The starting design was a 64-residue minibinder that laid its three-stranded sheet against a calmodulin-lysine N-methyltransferase from Gammaproteobacteria.

Target sequence: MPGYQIRETRHAIGGHVYRLRVLSDTQQFADPDGHSARIGISSAQWSLFGQVWPASRLLAQAMQRFDIEGKRMLELGCGIGLASLVLQQRGAHIVASDAHPLTEVFLAYNAALNSLPALRYRELRWDTPLPALGRFDAIIASDVLYERGHAELLAAVVERHALPEAEVVVTDPGRGNSARFSKLLESQGFEVRQEHCPMNDGDEPPHRGRLLHYRRGNRP

Starting binder: SRDKEIALKAQEYYINKLLSDGFAKVYAARIRFNNDGETFTVYIFVVDKDGNEYLYPFKEKLNR

This is the structural model for those sequences.
Amino acid sequence: MPGYQIRETRHAIGGHVYRLRVLSDTQQFADPDGHSARIGISSAQWSLFGQVWPASRLLAQAMQRFDIEGKRMLELGCGIGLASLVLQQRGAHIVASDAHPLTEVFLAYNAALNSLPALRYRELRWDTPLPALGRFDAIIASDVLYERGHAELLAAVVERHALPEAEVVVTDPGRGNSARFSKLLESQGFEVRQEHCPMNDGDEPPHRGRLLHYRRGNRP
Amino acid sequence: SRDKEIALKAQEYYINKLLSDGFAKVYAARIRFNNDGETFTVYIFVVDKDGNEYLYPFKEKLNR
Repeated sequence: MPGYQIRETRHAIGGHVYRLRVLSDTQQFADPDGHSARIGISSAQWSLFGQVWPASRLLAQAMQRFDIEGKRMLELGCGIGLASLVLQQRGAHIVASDAHPLTEVFLAYNAALNSLPALRYRELRWDTPLPALGRFDAIIASDVLYERGHAELLAAVVERHALPEAEVVVTDPGRGNSARFSKLLESQGFEVRQEHCPMNDGDEPPHRGRLLHYRRGNRP
Repeated sequence: SRDKEIALKAQEYYINKLLSDGFAKVYAARIRFNNDGETFTVYIFVVDKDGNEYLYPFKEKLNR
């Protein structure tokens, strides 16, 4: 198997600079051994792994302000895990999760690179129940609604893993699947607030990110 | 354990192979025992002589 070229990036979140090793852009499209099909992820998920996306930065900024006290938290589709690292820095009870085979090794390396304790991590495929994971006070995700059918899969994960009183925070670059996801979570008893946020990612044409905050029960 | 001993020997082998292939240094290595219960993957972080960084995964069987 050829090596994956990596590079350092730096991300300023809440007055802290996180040093992250990520895949270089030239490696993100290579899957010569068909690995993604063998582990049940799309070639898009495989090819997009290893970057810190604008929606991921938006989530990390939101997690700097999030009320973490007394909460078990789960990140879905964490990728490089910037938001989970921010929460780890803050002392949150955060469990990072993804299905990509490189996630765990990058999380471990990047936590150590920032002098942080190892993240709690579980491999989690959205179509495969994992009852031992339990339930959470907060579930977070960035840029996870980019394929048809993801709204239903993600909503099913929320149904299995959110506590009766829970929050869900999703950031996304304005793709069309968020309306469906909101309807599914509303059917589970969540109420949604939406915030439009500028994204500084250099896209042409410019687009606006969104932060979707879902709450169920009386959690503040 | 025997599984850990097997994996550490594989790690040493691949570190030496990458250095003999001309990489300037290995600066991290990690072992993951895969969910199939039959294989493990050695992840080796290297830098070449020009300063470019790479991650090499090597998947091996546990020979029990």

The binder's third strand paired with a target strand, through backbone hydrogen bonds from binder Glu53 and Leu55 to target Ile6 and Tyr4. Its first two strands covered the target helix carrying Glu104, Val105 and Tyr109. All structures and binding outcomes here were computed, with no experimental measurements behind them.

In a word, the prediction for Tyr43Asn was neutral. On the binder's second strand, tyrosine had rested against target Leu102 and Val105, while the smaller, polar asparagine reached only Val105. The Leu102 contact seemed dispensable in this setting, but with nothing gained, Tyr43 stayed.

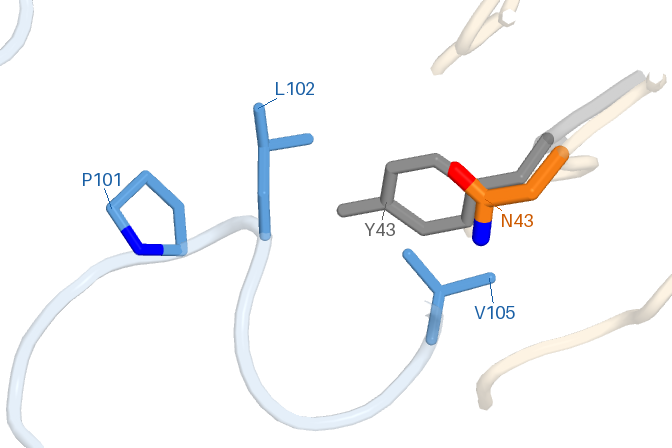
Tyr43Asn, with the old side chain in gray, the new one in orange, and target Pro101, Leu102 and Val105 in blue. Here and below, any dashes link polar atoms that lie close in one sampled model; the text follows the consensus of the predictions, so the two can differ.

Once Arg30Tyr was made, the binder was predicted to grip about as tightly as the starting design. Arginine on the first strand had touched target Val105, and the tyrosine ring extended along the helix to Ala108 and Tyr109 as well. The broader contact brought no evident benefit here, and the mutation was not kept.

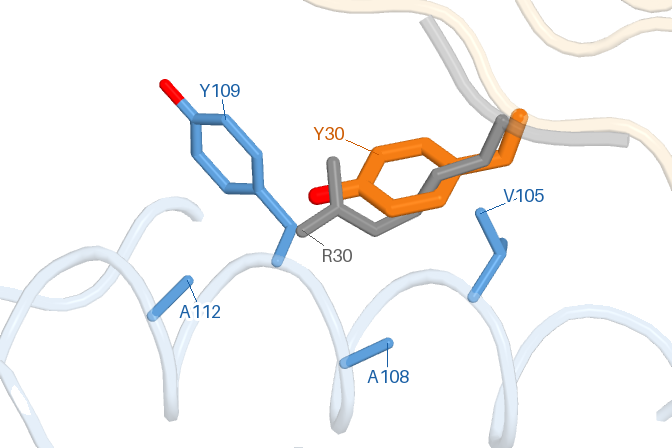
Arg30Tyr beside target Val105, Ala108, Tyr109 and Ala112.

The Pro57Ile variant matched the starting design in computed affinity. Proline on the third strand had met target Met1 and Tyr4, whereas isoleucine met only Tyr4. Another nonpolar side chain apparently served about as well, and Pro57 remained.

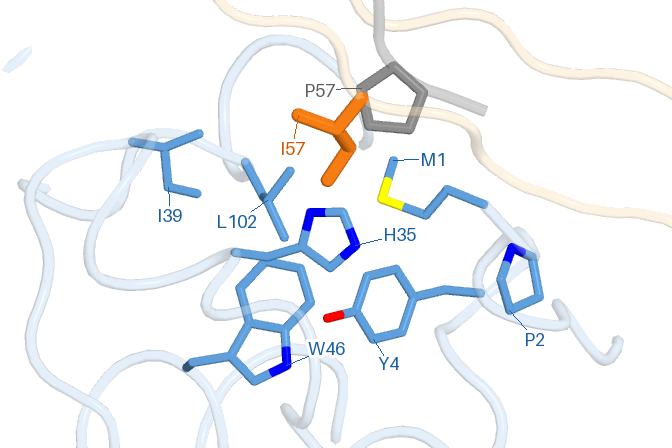
Pro57Ile with target residues including Met1, Pro2 and Tyr4.

With Phe45Leu, the binder was expected to bind about as tightly as before. Phenylalanine on the second strand had bridged target Ile6 and the helix residues Val105 and Tyr109. Leucine traded Val105 for target Arg21, while binder Glu53 lost its packing against that arginine. A smaller hydrophobic residue seemed adequate, but Phe45 was retained.

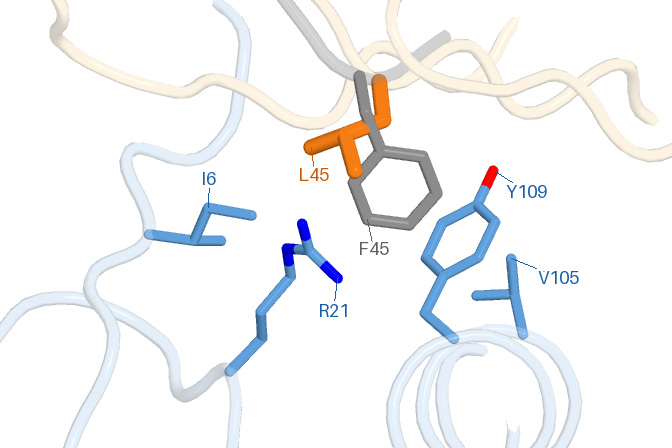
Phe45Leu among target Ile6, Arg21, Val105 and Tyr109.

For Asn52Phe, the predicted binding verdict was neutral. Both side chains, on the third strand, only grazed target Gln5. The ring probably found too little surface to bury at this edge of the interface, and it was not carried forward.

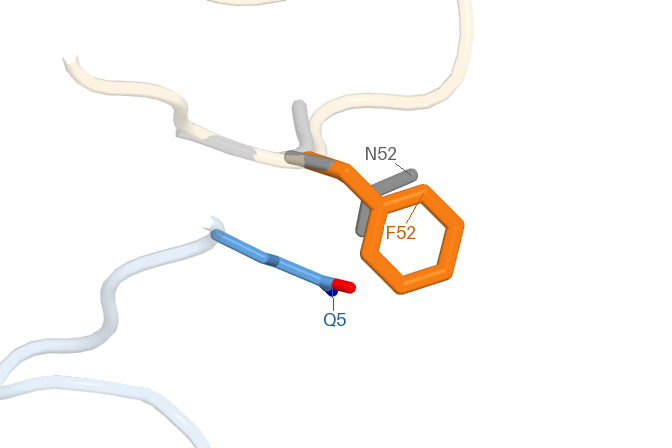
Asn52Phe near target Gln5.

Summed up in a word, Phe45Tyr was worse in predicted binding. Tyrosine kept the contacts with target Ile6, Val105 and Tyr109. Elsewhere, binder Phe58 came against target Met1, and binder Glu53 lost its packing with target Arg21. Since that loss also accompanied the neutral leucine, a likelier cause was the cost of placing a hydroxyl in largely nonpolar surroundings. Phe45 stayed.

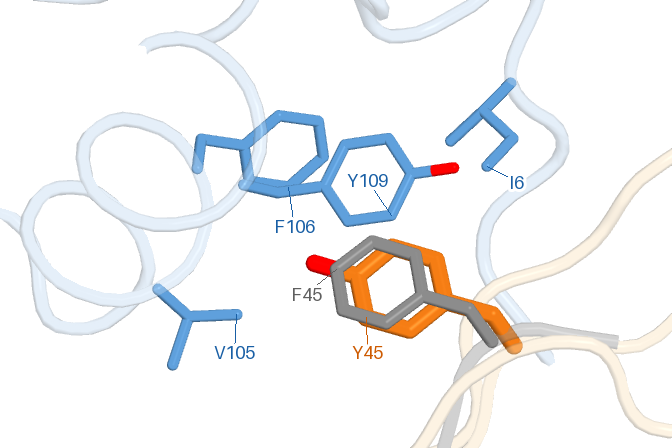
Phe45Tyr among target Ile6, Val105, Phe106 and Tyr109.

Once Phe45Arg was made, the modelled grip was looser than that of the starting design. The binder could not be placed reliably, so no new contacts could be read. A charge probably suited the patch at target Ile6, Val105 and Tyr109 poorly, consistent with leucine being tolerated and tyrosine disfavored. The variant was dropped.

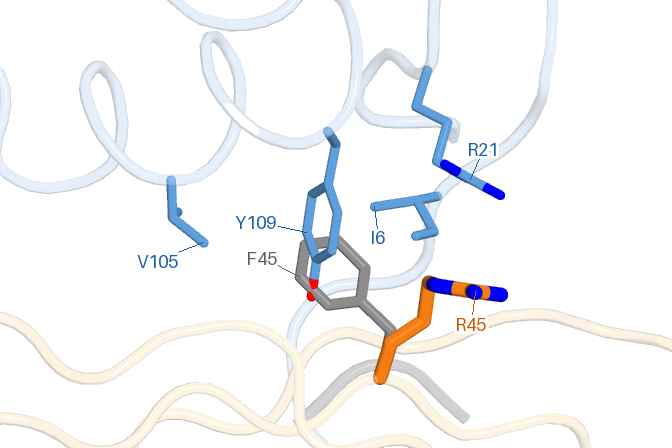
Phe45Arg with target Ile6, Arg21, Val105 and Tyr109.

The Tyr27Leu variant had higher predicted affinity than the starting design and became the best design so far. Tyrosine on the first strand had leaned on target Tyr109, which leucine only brushed. The contacts did not explain the gain.

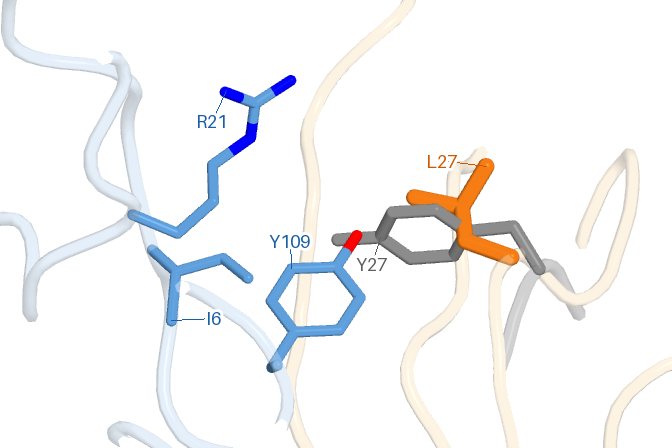
Tyr27Leu near target Ile6, Arg21 and Tyr109.

With Ala28Leu added to that design, the binder was expected to bind less tightly. Alanine and leucine at this first-strand position both lay against target Tyr109, so the extra bulk found no new partner. The space next to the ring may have suited only a small side chain, and Ala28 was kept.

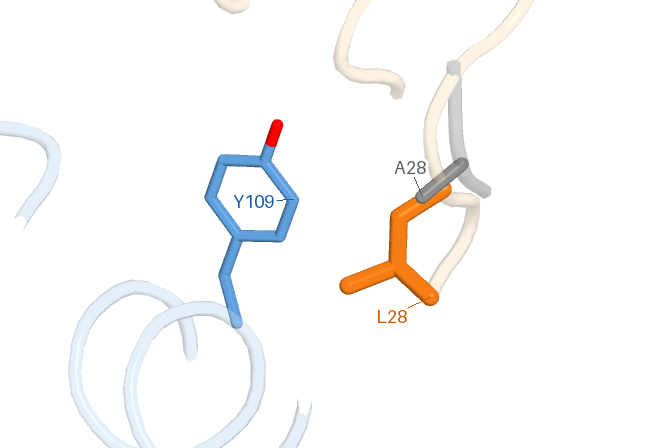
Ala28Leu beside target Tyr109.

For Arg30Tyr, now tried alongside Leu27, the predicted verdict was favorable, and it joined the best design so far. In this background, arginine had touched target Val105 and Ala108 and hydrogen-bonded to the Ala108 backbone. Tyrosine gave up that bond but covered Val105, Ala108 and Tyr109, a largely nonpolar surface plausibly suited to a flat ring. The same mutation had been neutral earlier with the same tyrosine contacts, so its value appeared to depend on binder position 27.

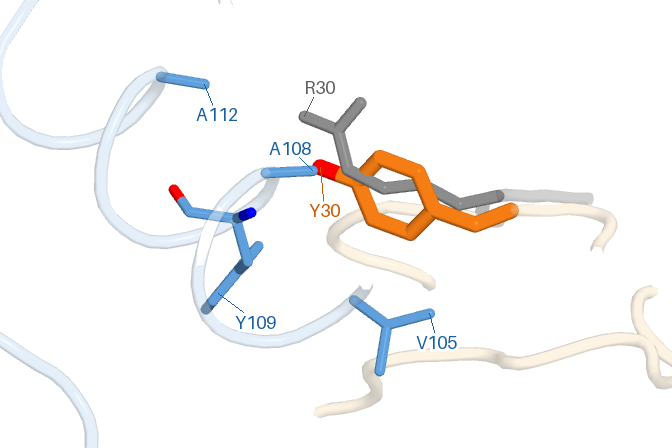
Arg30Tyr with target Val105, Ala108, Tyr109 and Ala112.

The Leu55Glu variant fell far below the best design so far in computed affinity and was discarded. Like leucine, glutamate on the third strand made the backbone hydrogen bond to target Tyr4 and lay against target Phe106, which binder Phe45 now touched too. The likely penalty was chemical: a carboxylate pressed against a hydrophobic ring sheds water without gaining a compensating partner.

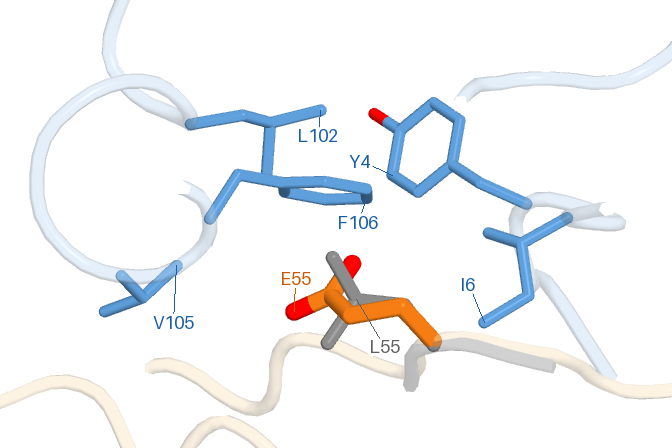
Leu55Glu among target Tyr4, Ile6, Leu102, Val105 and Phe106.

The one-word prediction for Arg32Ile was better, and it was carried forward with Leu27 and Tyr30. Arginine on the first strand had formed a salt bridge with target Glu104, whereas isoleucine nestled against Glu104 and Val105. Exposed salt bridges often contribute little because water competes for both charges. A branched, strand-favoring residue that extended the nonpolar cover over Val105 may have been worth more.

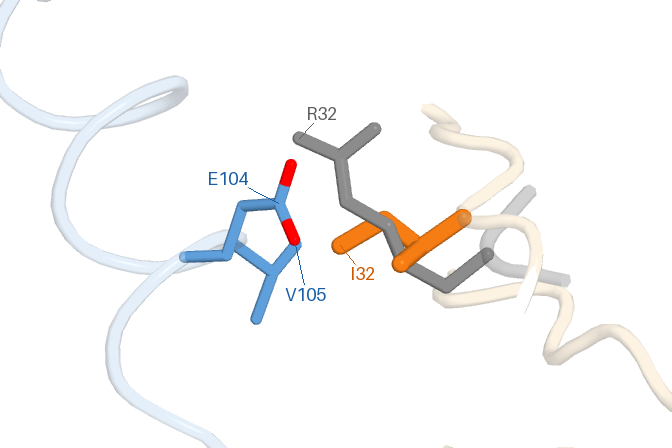
Arg32Ile beside target Glu104 and Val105.

Once Tyr30Arg was made, the binder was predicted to hold far more loosely than the best design so far. The restored arginine touched target Val105 and Ala108 but missed Tyr109. This reversal isolated the contribution of Tyr30, which stayed, and suggested that its ring mattered greatly with Leu27 and Ile32 in place.

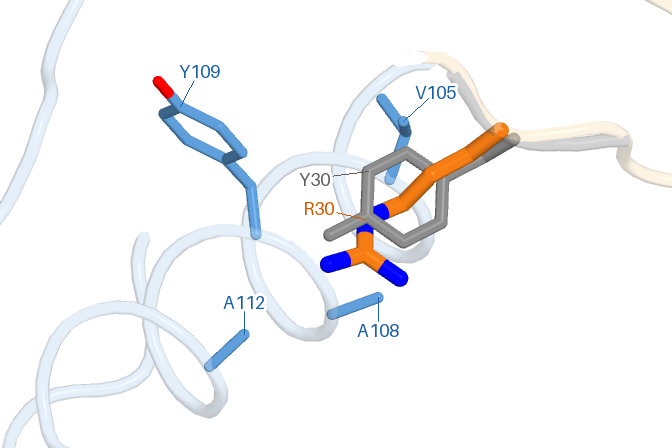
Tyr30Arg beside target Val105, Ala108, Tyr109 and Ala112.

The Ile32Trp variant had lower predicted affinity than the best design so far. Tryptophan kept the contacts with target Glu104 and Val105 and added Ala108, so lost contact was not the explanation. Its large ring may have fitted between sheet and helix less comfortably than the compact isoleucine, which was retained.

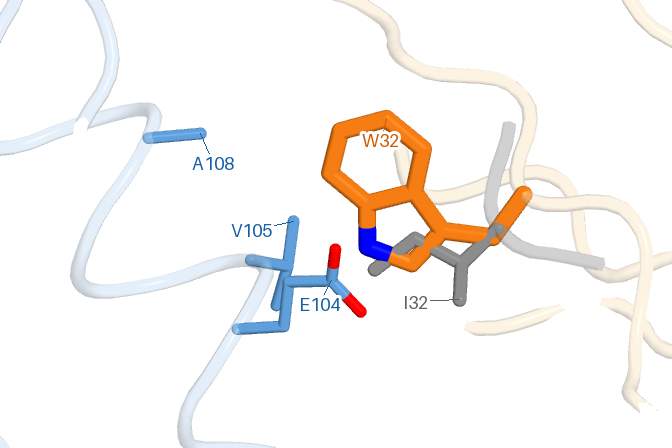
Ile32Trp with target Glu104, Val105 and Ala108.

With Tyr56Leu, weaker binding was expected. Tyrosine on the third strand had spread across target Met1, Pro2 and Gly3, but leucine reached only Met1, and binder Ile32 also lost touch with target Val105. A broad ring probably covered this terminal loop better than a branched chain could. Tyr56 stayed.

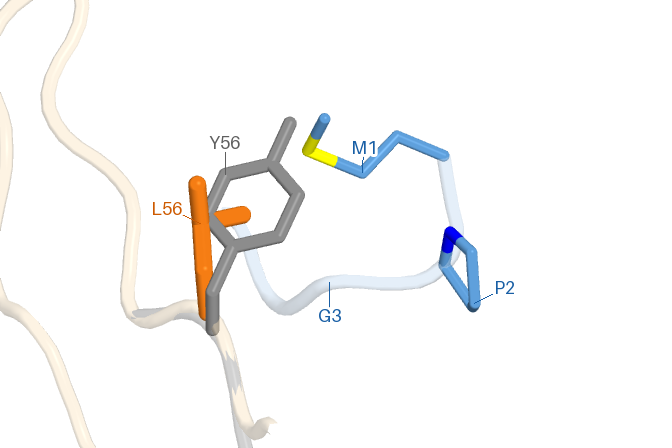
Tyr56Leu beside target Met1, Pro2 and Gly3.

For Tyr56Phe, the computed binding verdict was neutral, leaving the best design so far unchanged. Phenylalanine lost target Met1 but still lay over Pro2 and Gly3. Taken with the leucine result, this suggested that the aromatic ring mattered more than the hydroxyl or the Met1 contact.

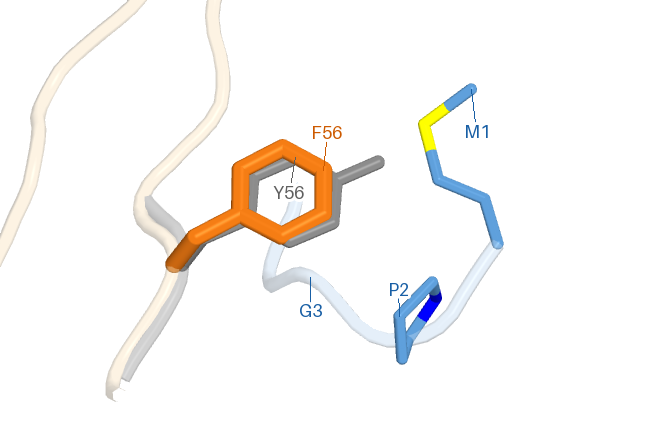
Tyr56Phe beside target Met1, Pro2 and Gly3.

The best design overall was Tyr27Leu + Arg30Tyr + Arg32Ile, with all its mutations on the first strand. It was predicted to bind far better than the start, and its interface was modelled with confidence.

Final binder: SRDKEIALKAQEYYINKLLSDGFAKVLAAYIIFNNDGETFTVYIFVVDKDGNEYLYPFKEKLNR

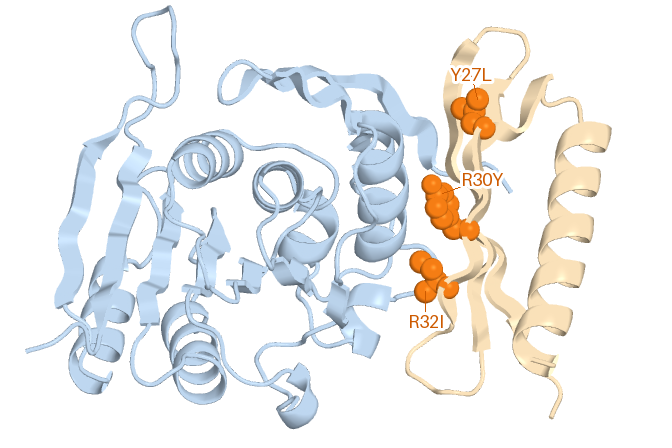
The final complex, with the target in pale blue, the binder in pale orange, and the side chains changed by Tyr27Leu + Arg30Tyr + Arg32Ile as orange spheres.

The predictions favored a binder that paired its third strand with target Tyr4 and Ile6 and offered a closely fitted, mostly nonpolar face to the helix around target Val105 and Tyr109. On the binder, that meant leucine at 27, a small residue at 28, tyrosine at 30 in the company of Leu27, and compact isoleucine at 32. It also meant phenylalanine or leucine at 45, leucine at 55 against target Phe106, and an aromatic ring at 56 over target Pro2 and Gly3. Binder Glu53 kept a salt bridge to target Arg21, and binder Asn35 a hydrogen bond to target Glu123, though neither was varied. Binder positions 43, 52 and 57 each tolerated the one substitution tried. The predictions argued against a hydroxyl or positive charge at 45, a negative charge at 55, extra bulk at 28 or 32, and removal of the ring at 30 or 56.